Substitutions in a minibinder against O43061

The target is the protein with UniProt accession O43061, and the sequence used may cover only one domain of it. Its site is a largely helical surface where aromatic side chains lie among glutamines and charged residues, with loops along the edge.

Target sequence: YNHSPEIQRSVYTLTGLAPSSKMAFVTMLTVRAANGENEVENTQQDWYYNSTRLLVHRLVKFKPTKSKYPVVVLAMKGIDQWKLDQLQEDGAIVKVVDPLYAHEVVDDVNDIALLDSRWSMMFTKLRVFEMYEYDRICFLDSDILPIKKMDKVFDVHQLSYSKDSVLFPPTLFYKPRRSIFWRRFTEEFAAYGLTRDDLYPYVFAAVSDPGMWHETPPPFKDYFNAGLFVFKPLKAHYKRLMALARFPKLYDNANMMEQSLLNFAYNSAGAFPWESLDWTFNGLWARKNDLPYLKAVHGKHWQPEGSLGYDEDTSKLWWDAFQEMQTYHDQQRNADLY

Starting design, a three-helix minibinder of 81 residues: STEEVRKLIDEARLLLYLAAWLIRRGDFERALRWLQRALDLIREALELARQLGDEDLIQRAEQLIREAEDLLRKAEELKRS

Structure prediction before any mutation:
Amino acid sequence: YNHSPEIQRSVYTLTGLAPSSKMAFVTMLTVRAANGENEVENTQQDWYYNSTRLLVHRLVKFKPTKSKYPVVVLAMKGIDQWKLDQLQEDGAIVKVVDPLYAHEVVDDVNDIALLDSRWSMMFTKLRVFEMYEYDRICFLDSDILPIKKMDKVFDVHQLSYSKDSVLFPPTLFYKPRRSIFWRRFTEEFAAYGLTRDDLYPYVFAAVSDPGMWHETPPPFKDYFNAGLFVFKPLKAHYKRLMALARFPKLYDNANMMEQSLLNFAYNSAGAFPWESLDWTFNGLWARKNDLPYLKAVHGKHWQPEGSLGYDEDTSKLWWDAFQEMQTYHDQQRNADLY
Amino acid sequence: STEEVRKLIDEARLLLYLAAWLIRRGDFERALRWLQRALDLIREALELARQLGDEDLIQRAEQLIREAEDLLRKAEELKRS
């Protein structure tokens, strides 16, 4: 076994991208869950809609963070048309998507009573993996605020497996020989007629989730945050994700929803290890000392200061950004009148 | 249309939250400017809601006016102290 993984990586371009490659930032705007209590207090004000507008503004209009790539908003069916129209006017490409319901995805429909409305919404996010018109997508939760240029987030590797690669260990140390998971995964893999050429090369990169407390920079944890990730949409990977989603007991921790599914599907010890992005692209639980380095802050900073975990400096940053957006729109409205 | 009224109400509420945040930070001059902008939007929404005869939207707009005027009074009192 002549092992040379560095040679395989060195034959790719740095990003694996051609000049004609098509990139997009994609975010998702959902109908708010009926039993979400932020939904109740937000029924008179849709903070997710307005945070989506701010994200779009920061990537489309605001010169210090503006991207050269399109911004797509995947809007769940049922959002008021005037909101969709406003997002288009703001410069987003808006695509309406149908929800993916738990009974359409999960194998044992008798567990629907255990799957509340949060679960039904979680699977809808998987629609982003069907956007095959793009060569790379950077998905962002709508509560991410760019504060510096984000376009280098796409500078990640195409990953491939061979018997010479360390990225996919040839051993079955993940206990697949005796695990009912490996048997079912192998059956599903074969049942879908998927080959290794359908599944490789792939792209999947995300930022490590260090938890609520961290240093600057935060320590690495082999568990990524699903609020920001870069990937290549591939039909085989979508089919694989849907096959895994059928069995929530396999990826357990239903409270973590899509994040647990994605961490299971792209586990560093599995068939498709994730690539770690620079932490500055997704500033989780950001503190004052983090801000000089961050390209984006991630959190619901519109909530009152003193809410769980939110720093006064990051709240001010968010509200300053929001105020800048409102000033921009007032100036545009006045210019349009004349 | 009822959509135009809802849009104006949503925008005005957002400006009230911004003004309340500015008041807490002691930036009363900007808070007052955003409050006046919010009142302008709410009055436009109220006028349109009355033209449509939509009693629910009329009541929503009237409630927002009271909230905005309370914030404005609070901001002016705090600015003087």

All structures and binding effects are computed, not measured, and may be mistaken.

In the starting model, binder helix 1 runs from target Trp82, past Gln45 and Trp47, to the target helix bearing Trp319, Phe322 and Gln323. Binder helix 2 meets that same helix between Gln323 and Asp330. Each trial is compared with the baseline, the best design up to that point.

Trial 1 makes Tyr17Trp in helix 1, which the calculation strongly disfavors. The tyrosine rests against target Gln45, Trp47 and Trp319, whereas the variant cannot be placed reliably on the target. The larger indole may not fit the space between these residues.

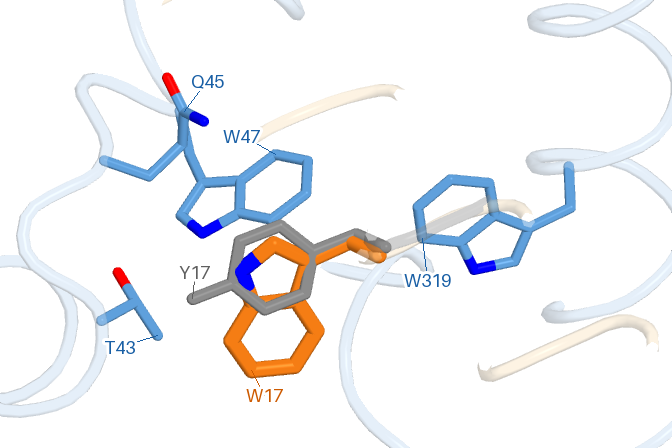
Tyr17Trp is shown with the old side chain in gray, the new one in orange, and target Thr43, Gln45, Trp47 and Trp319 in blue. Throughout, dashed lines are the polar contacts of just the one model drawn; the text counts only contacts that most of the models share.

Trial 2 pairs Ala20Leu in helix 1 with Arg33Glu in helix 2 and is strongly disfavored. Neither original residue keeps a contact with the target, yet the modelled complex becomes uncertain. The contacts do not explain the result.

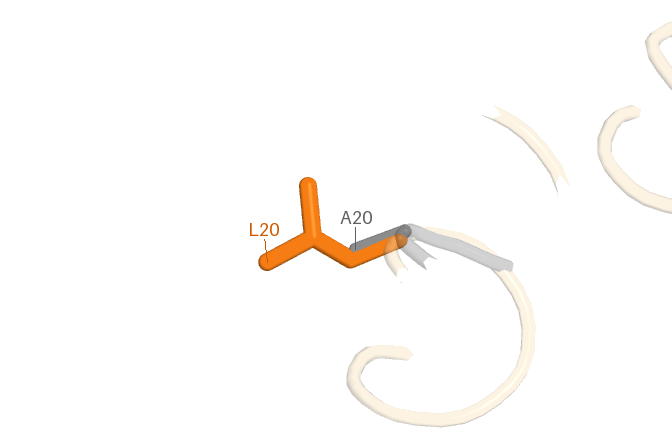
Ala20Leu is shown, with no target residue near enough to draw.

In trial 3, Arg25Trp in helix 1 and Arg80Glu in helix 3 are together strongly disfavored. Binder Arg25 forms salt bridges with target Glu305 and Glu312, while Arg80 has no lasting partner on the target. The variant yields no dependable binding geometry. Losing a positive charge beside the acidic patch is a plausible cause, although the substitutions are not tested separately.

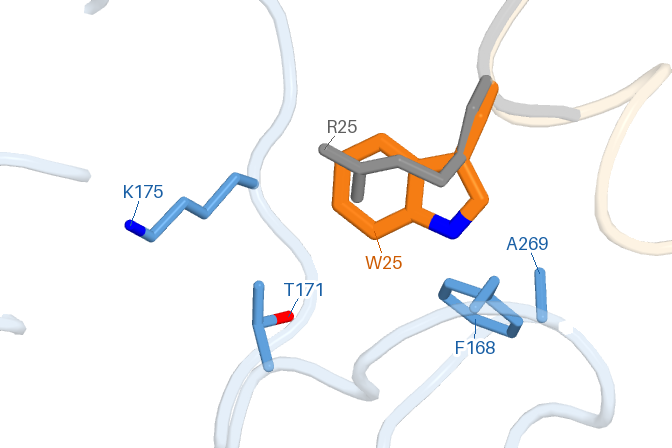
Arg25Trp is shown with the old binder superimposed on the new pose, alongside target Phe168, Thr171, Lys175 and Ala269.

Trial 4 combines Lys7Leu and Arg13Ser in helix 1, and the calculation disfavors the pair by a wide margin. In the baseline, binder Lys7 lies against target Trp82 and hydrogen bonds to Gln86, and binder Arg13 bonds to the backbone of target Gln44. The variant's placement is uncertain. Leucine cannot make the lysine's hydrogen bond and serine lacks the arginine's reach, so either could contribute.

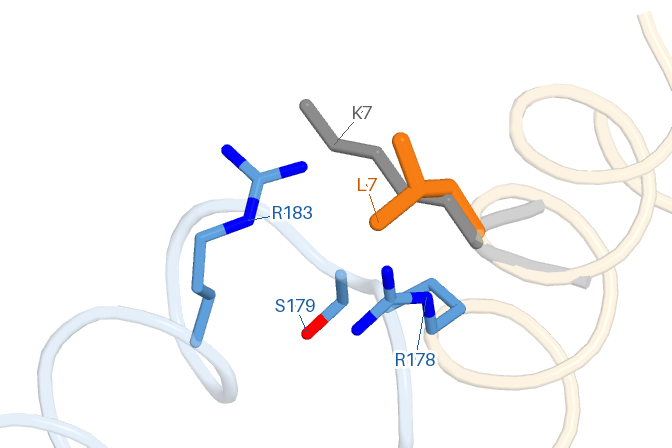
Lys7Leu is shown with the old binder superimposed on the new pose, alongside target Arg178, Ser179 and Arg183.

Trial 5 introduces Asp10Ser and Arg13Gln in helix 1 with Arg60Gln in helix 3, and is favored. Binder Ser10 stays against target Trp82, as the aspartate does, and adds a hydrogen bond from its own backbone to target Gln45. Binder Gln13 gives up the bond to target Gln44 and only grazes that loop, while position 60 stays off the interface. A small neutral residue at position 10 may let the helix settle against the loop, but its effect is not isolated. All three substitutions enter the baseline.

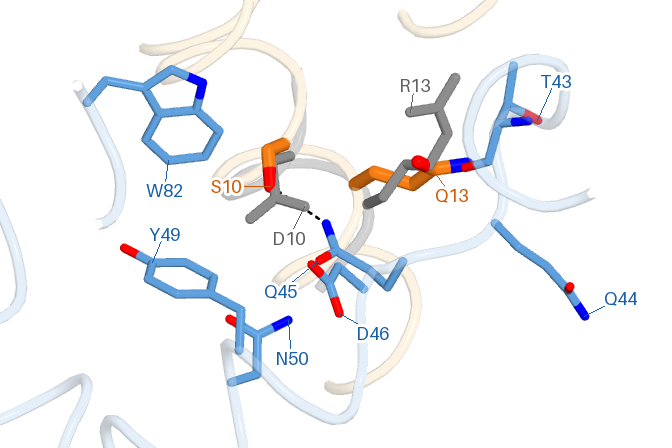
Asp10Ser and Arg13Gln are shown with target residues including Gln44, Gln45, Asp46 and Trp82.

Trial 6, Arg30Trp with Trp34Arg in helix 2, is disfavored. Binder Trp30 leans on target Gln323, which Arg30 scarcely reaches. At position 34, arginine preserves the tryptophan's hydrogen bond to target Gln323 and its contact with Gln326, and adds bonds to the Gln323 backbone and Thr327. It also takes over the salt bridge to target Asp330 from binder Arg37. Elsewhere some contacts form, but binder Lys7 loses target Gln86 and binder Leu14 loses target Phe322. The new polar bonds apparently do not make up for the lost indole packing and these shifts.

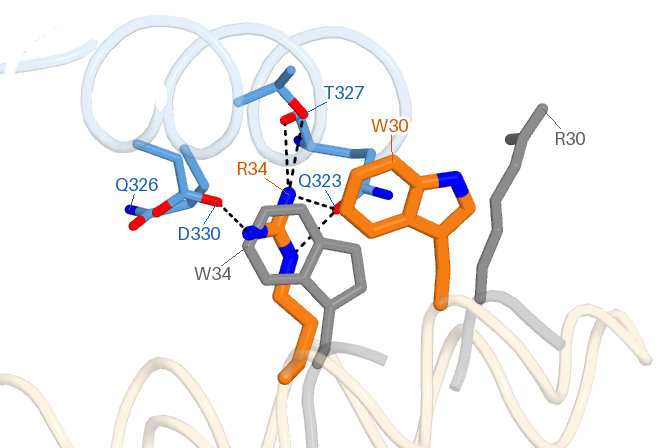
Arg30Trp and Trp34Arg are shown with target Gln323, Gln326, Thr327 and Asp330.

Trial 7 makes Trp34Arg alone, and the calculation strongly disfavors it. Without the indole against target Gln323 and Gln326, no reliable complex emerges. This suggests that a broad ring suits these glutamines better than a flexible, charged chain does. Binder Trp30 may partly replace that surface in trial 6, where the penalty is smaller.

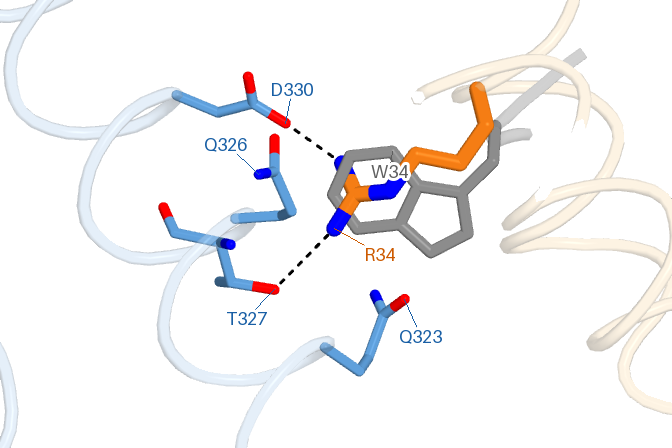
Trp34Arg is shown with target Gln323, Gln326, Thr327 and Asp330.

In trial 8, Gln60Ser in helix 3 is essentially neutral. Neither residue engages the target, and elsewhere binder Glu3 trades packing against target Trp82 for a hydrogen bond while approaching the like charge of target Asp80. The baseline keeps Gln60.

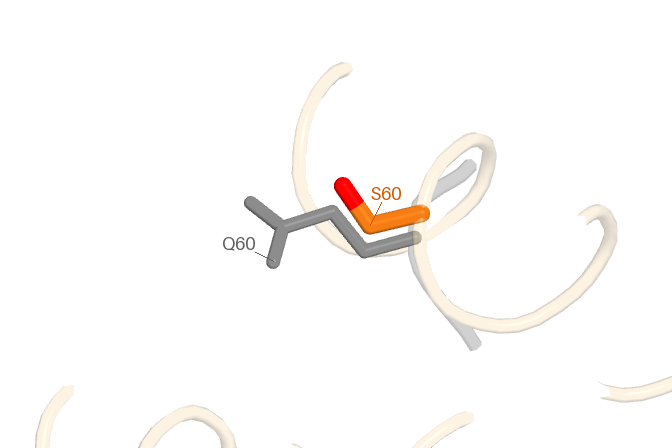
Gln60Ser is shown, with no target residue within drawing range.

Trial 9 places Arg30Asn, Leu41Glu and Glu44Tyr in helix 2, a combination the calculation favors. Binder position 30 remains marginal to target Gln323, binder Glu41 just reaches target Arg333, and binder position 44 has no persistent target contact before or after. The gains lie elsewhere: binder Leu22 meets target Gln323, binder Trp34 extends onto target Thr327, and binder Glu3 bonds to the backbone of target Trp82. The benefit may therefore be indirect, and it cannot be assigned to one substitution. All three are carried forward.

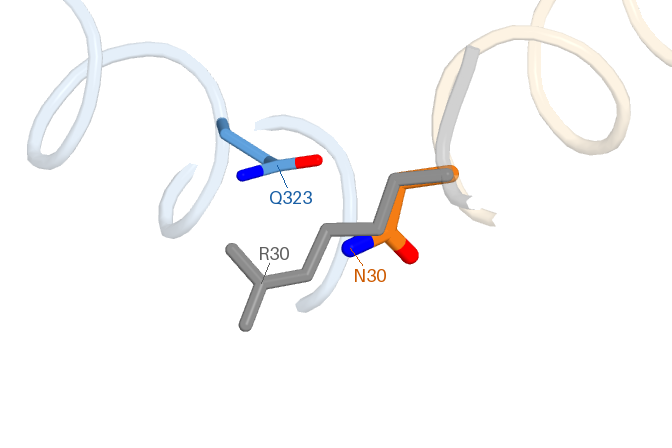
Arg30Asn is shown with target Gln323.

Trial 10 combines Trp34Arg with Arg37Gln in helix 2 and is strongly disfavored. Binder Arg34 stays against target Gln326, bonds to Thr327 and pairs with Asp330, but loses the tryptophan's hold on Gln323. Binder Gln37 reduces that position's salt bridge with target Asp330 to a hydrogen bond, and contacts along helix 1 rearrange. As in trials 6 and 7, arginine seems a poor replacement for the indole, although Arg37Gln may share the cost.

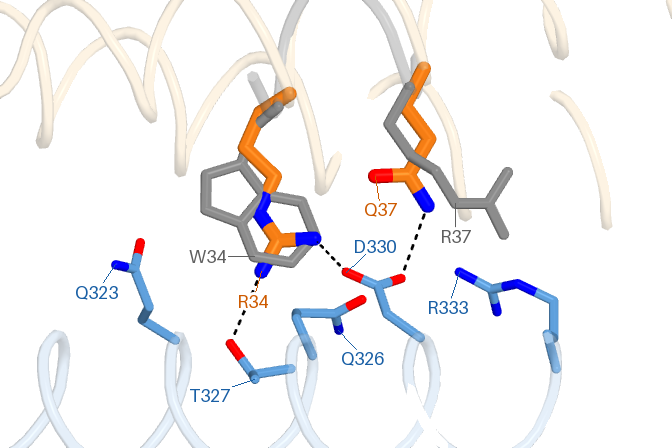
Trp34Arg and Arg37Gln are shown with target Gln323, Gln326, Thr327, Asp330 and Arg333.

Trial 11 makes Gln13Ser in helix 1 with the reversions Asn30Arg and Glu41Leu in helix 2, and is favored. Glancing contacts become hydrogen bonds, from binder Ser13 to target Gln45 and from binder Arg30 to target Gln323. Binder Leu41 leaves the interface, binder Trp34 loses target Thr327 and Asp330, and binder Ser10 gives up a hydrogen bond to target Gln45 while retaining its backbone bond. A short hydroxyl may suit the nearby loop, and arginine offers more reach than asparagine, but neither effect is isolated. Serine's acceptance here points to Lys7Leu as the liability in trial 4, although the backgrounds differ. This design becomes the baseline.

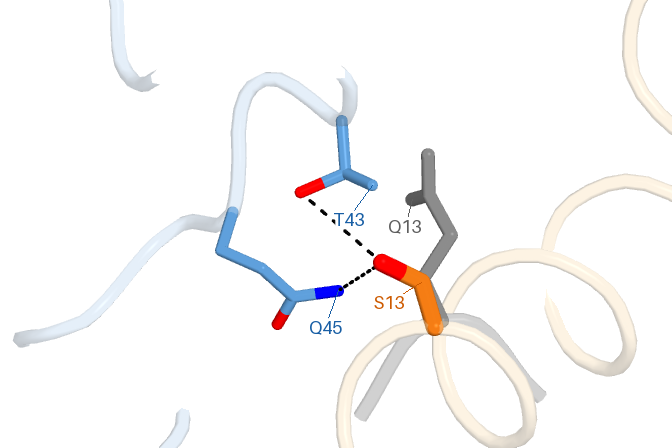
Gln13Ser is shown with target Thr43 and Gln45.

In trial 12, Ser13Gln, Tyr44Glu and Glu77Arg, one in each helix, are jointly disfavored. Binder Gln13 again only skims the target loop, and the serine's hydrogen bond to target Gln45 disappears. Binder positions 44 and 77 remain off the interface. The result fits a preference for serine at position 13, though indirect effects of the other substitutions are possible.

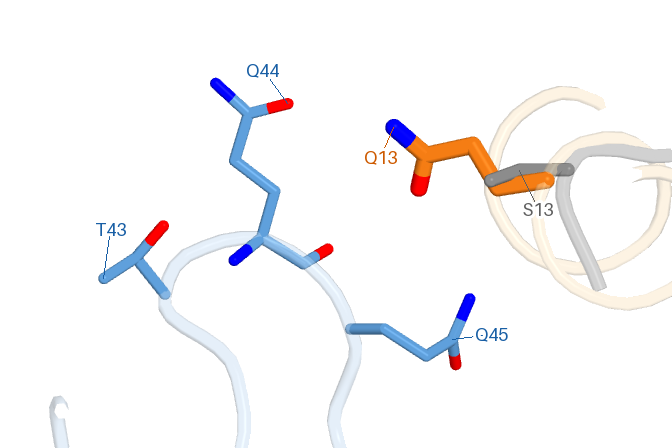
Ser13Gln is shown with target Thr43, Gln44 and Gln45.

Trial 13 tests Leu64Gln in helix 3, which the calculation disfavors. The leucine has no regular target contact, and the glutamine merely brushes target Gln44. Binder Tyr17 and Arg24 gain contacts with target Pro304, while binder Leu15 and Leu22 lose target Gln326 and Gln323, respectively. A polar residue here may disturb the packing of the binder's own helices and so shift helix 1.

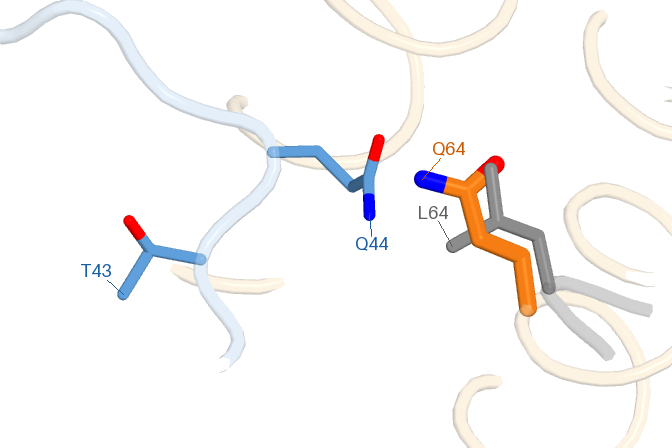
Leu64Gln is shown with target Thr43 and Gln44.

Trial 14 makes Tyr17Leu, Leu18Tyr and Arg25Gln in helix 1 and is strongly disfavored. In the baseline, binder Tyr17 lies against target Gln45, Trp47 and Trp319, and binder Leu18 against target Trp319, Phe322 and Gln323. Binder Arg25 by now makes only faint contact with the acidic patch. The variant has no trustworthy placement. Removing a ring at position 17 and adding one at 18 could leave a gap beside a crowded spot, but the individual effects are unknown.

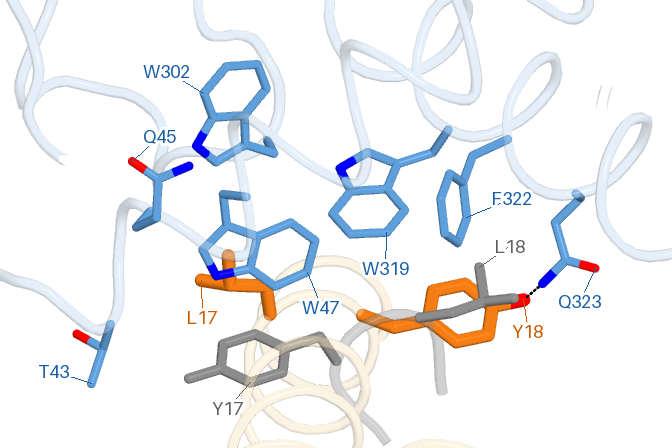
Tyr17Leu and Leu18Tyr are shown with target residues including Gln45, Trp47, Trp319, Phe322 and Gln323.

The best design overall comes from trial 11, and the calculation strongly favors it over the start. Its net substitutions are Asp10Ser, Arg13Ser, Glu44Tyr and Arg60Gln.

Final sequence: STEEVRKLISEASLLLYLAAWLIRRGDFERALRWLQRALDLIRYALELARQLGDEDLIQQAEQLIREAEDLLRKAEELKRS

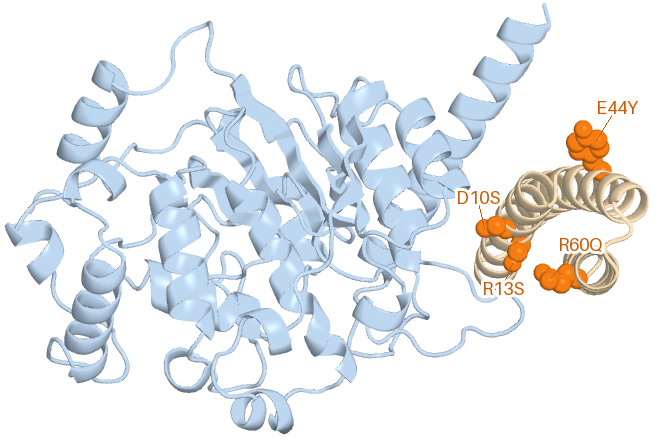
The final complex is shown with the target in pale blue, the binder in pale orange, and side chains that differ from the start as orange spheres.

The predictions favor a binder whose first helix presents a hydrophobic face, formed by Leu14, Leu15, Tyr17, Leu18, Trp21 and Leu22, to the surface around target Trp47, Trp319, Phe322 and Gln323. Beside target Gln45, the preferred design has small polar residues, with serine at binder positions 10 and 13. On helix 2, it keeps Trp34 across target Gln323 and Gln326, flanked by binder Arg30 bonding to Gln323 and binder Arg37 pairing with target Asp330. At the other end, binder Glu3 and Lys7 cover target Trp82, with the lysine also bonding to target Gln86. Several of these roles rest on modelled contacts alone.

The clearest substitutions to avoid, each disfavored on its own, are Tyr17Trp, Trp34Arg and Leu64Gln. Lys7Leu, Leu18Tyr, Ala20Leu and replacements of binder Arg25 or Arg37 also warrant caution, though they appear only in combinations. Overall, the calculation favors preserving the aromatic and leucine packing at the centre while adjusting the polar residues around it.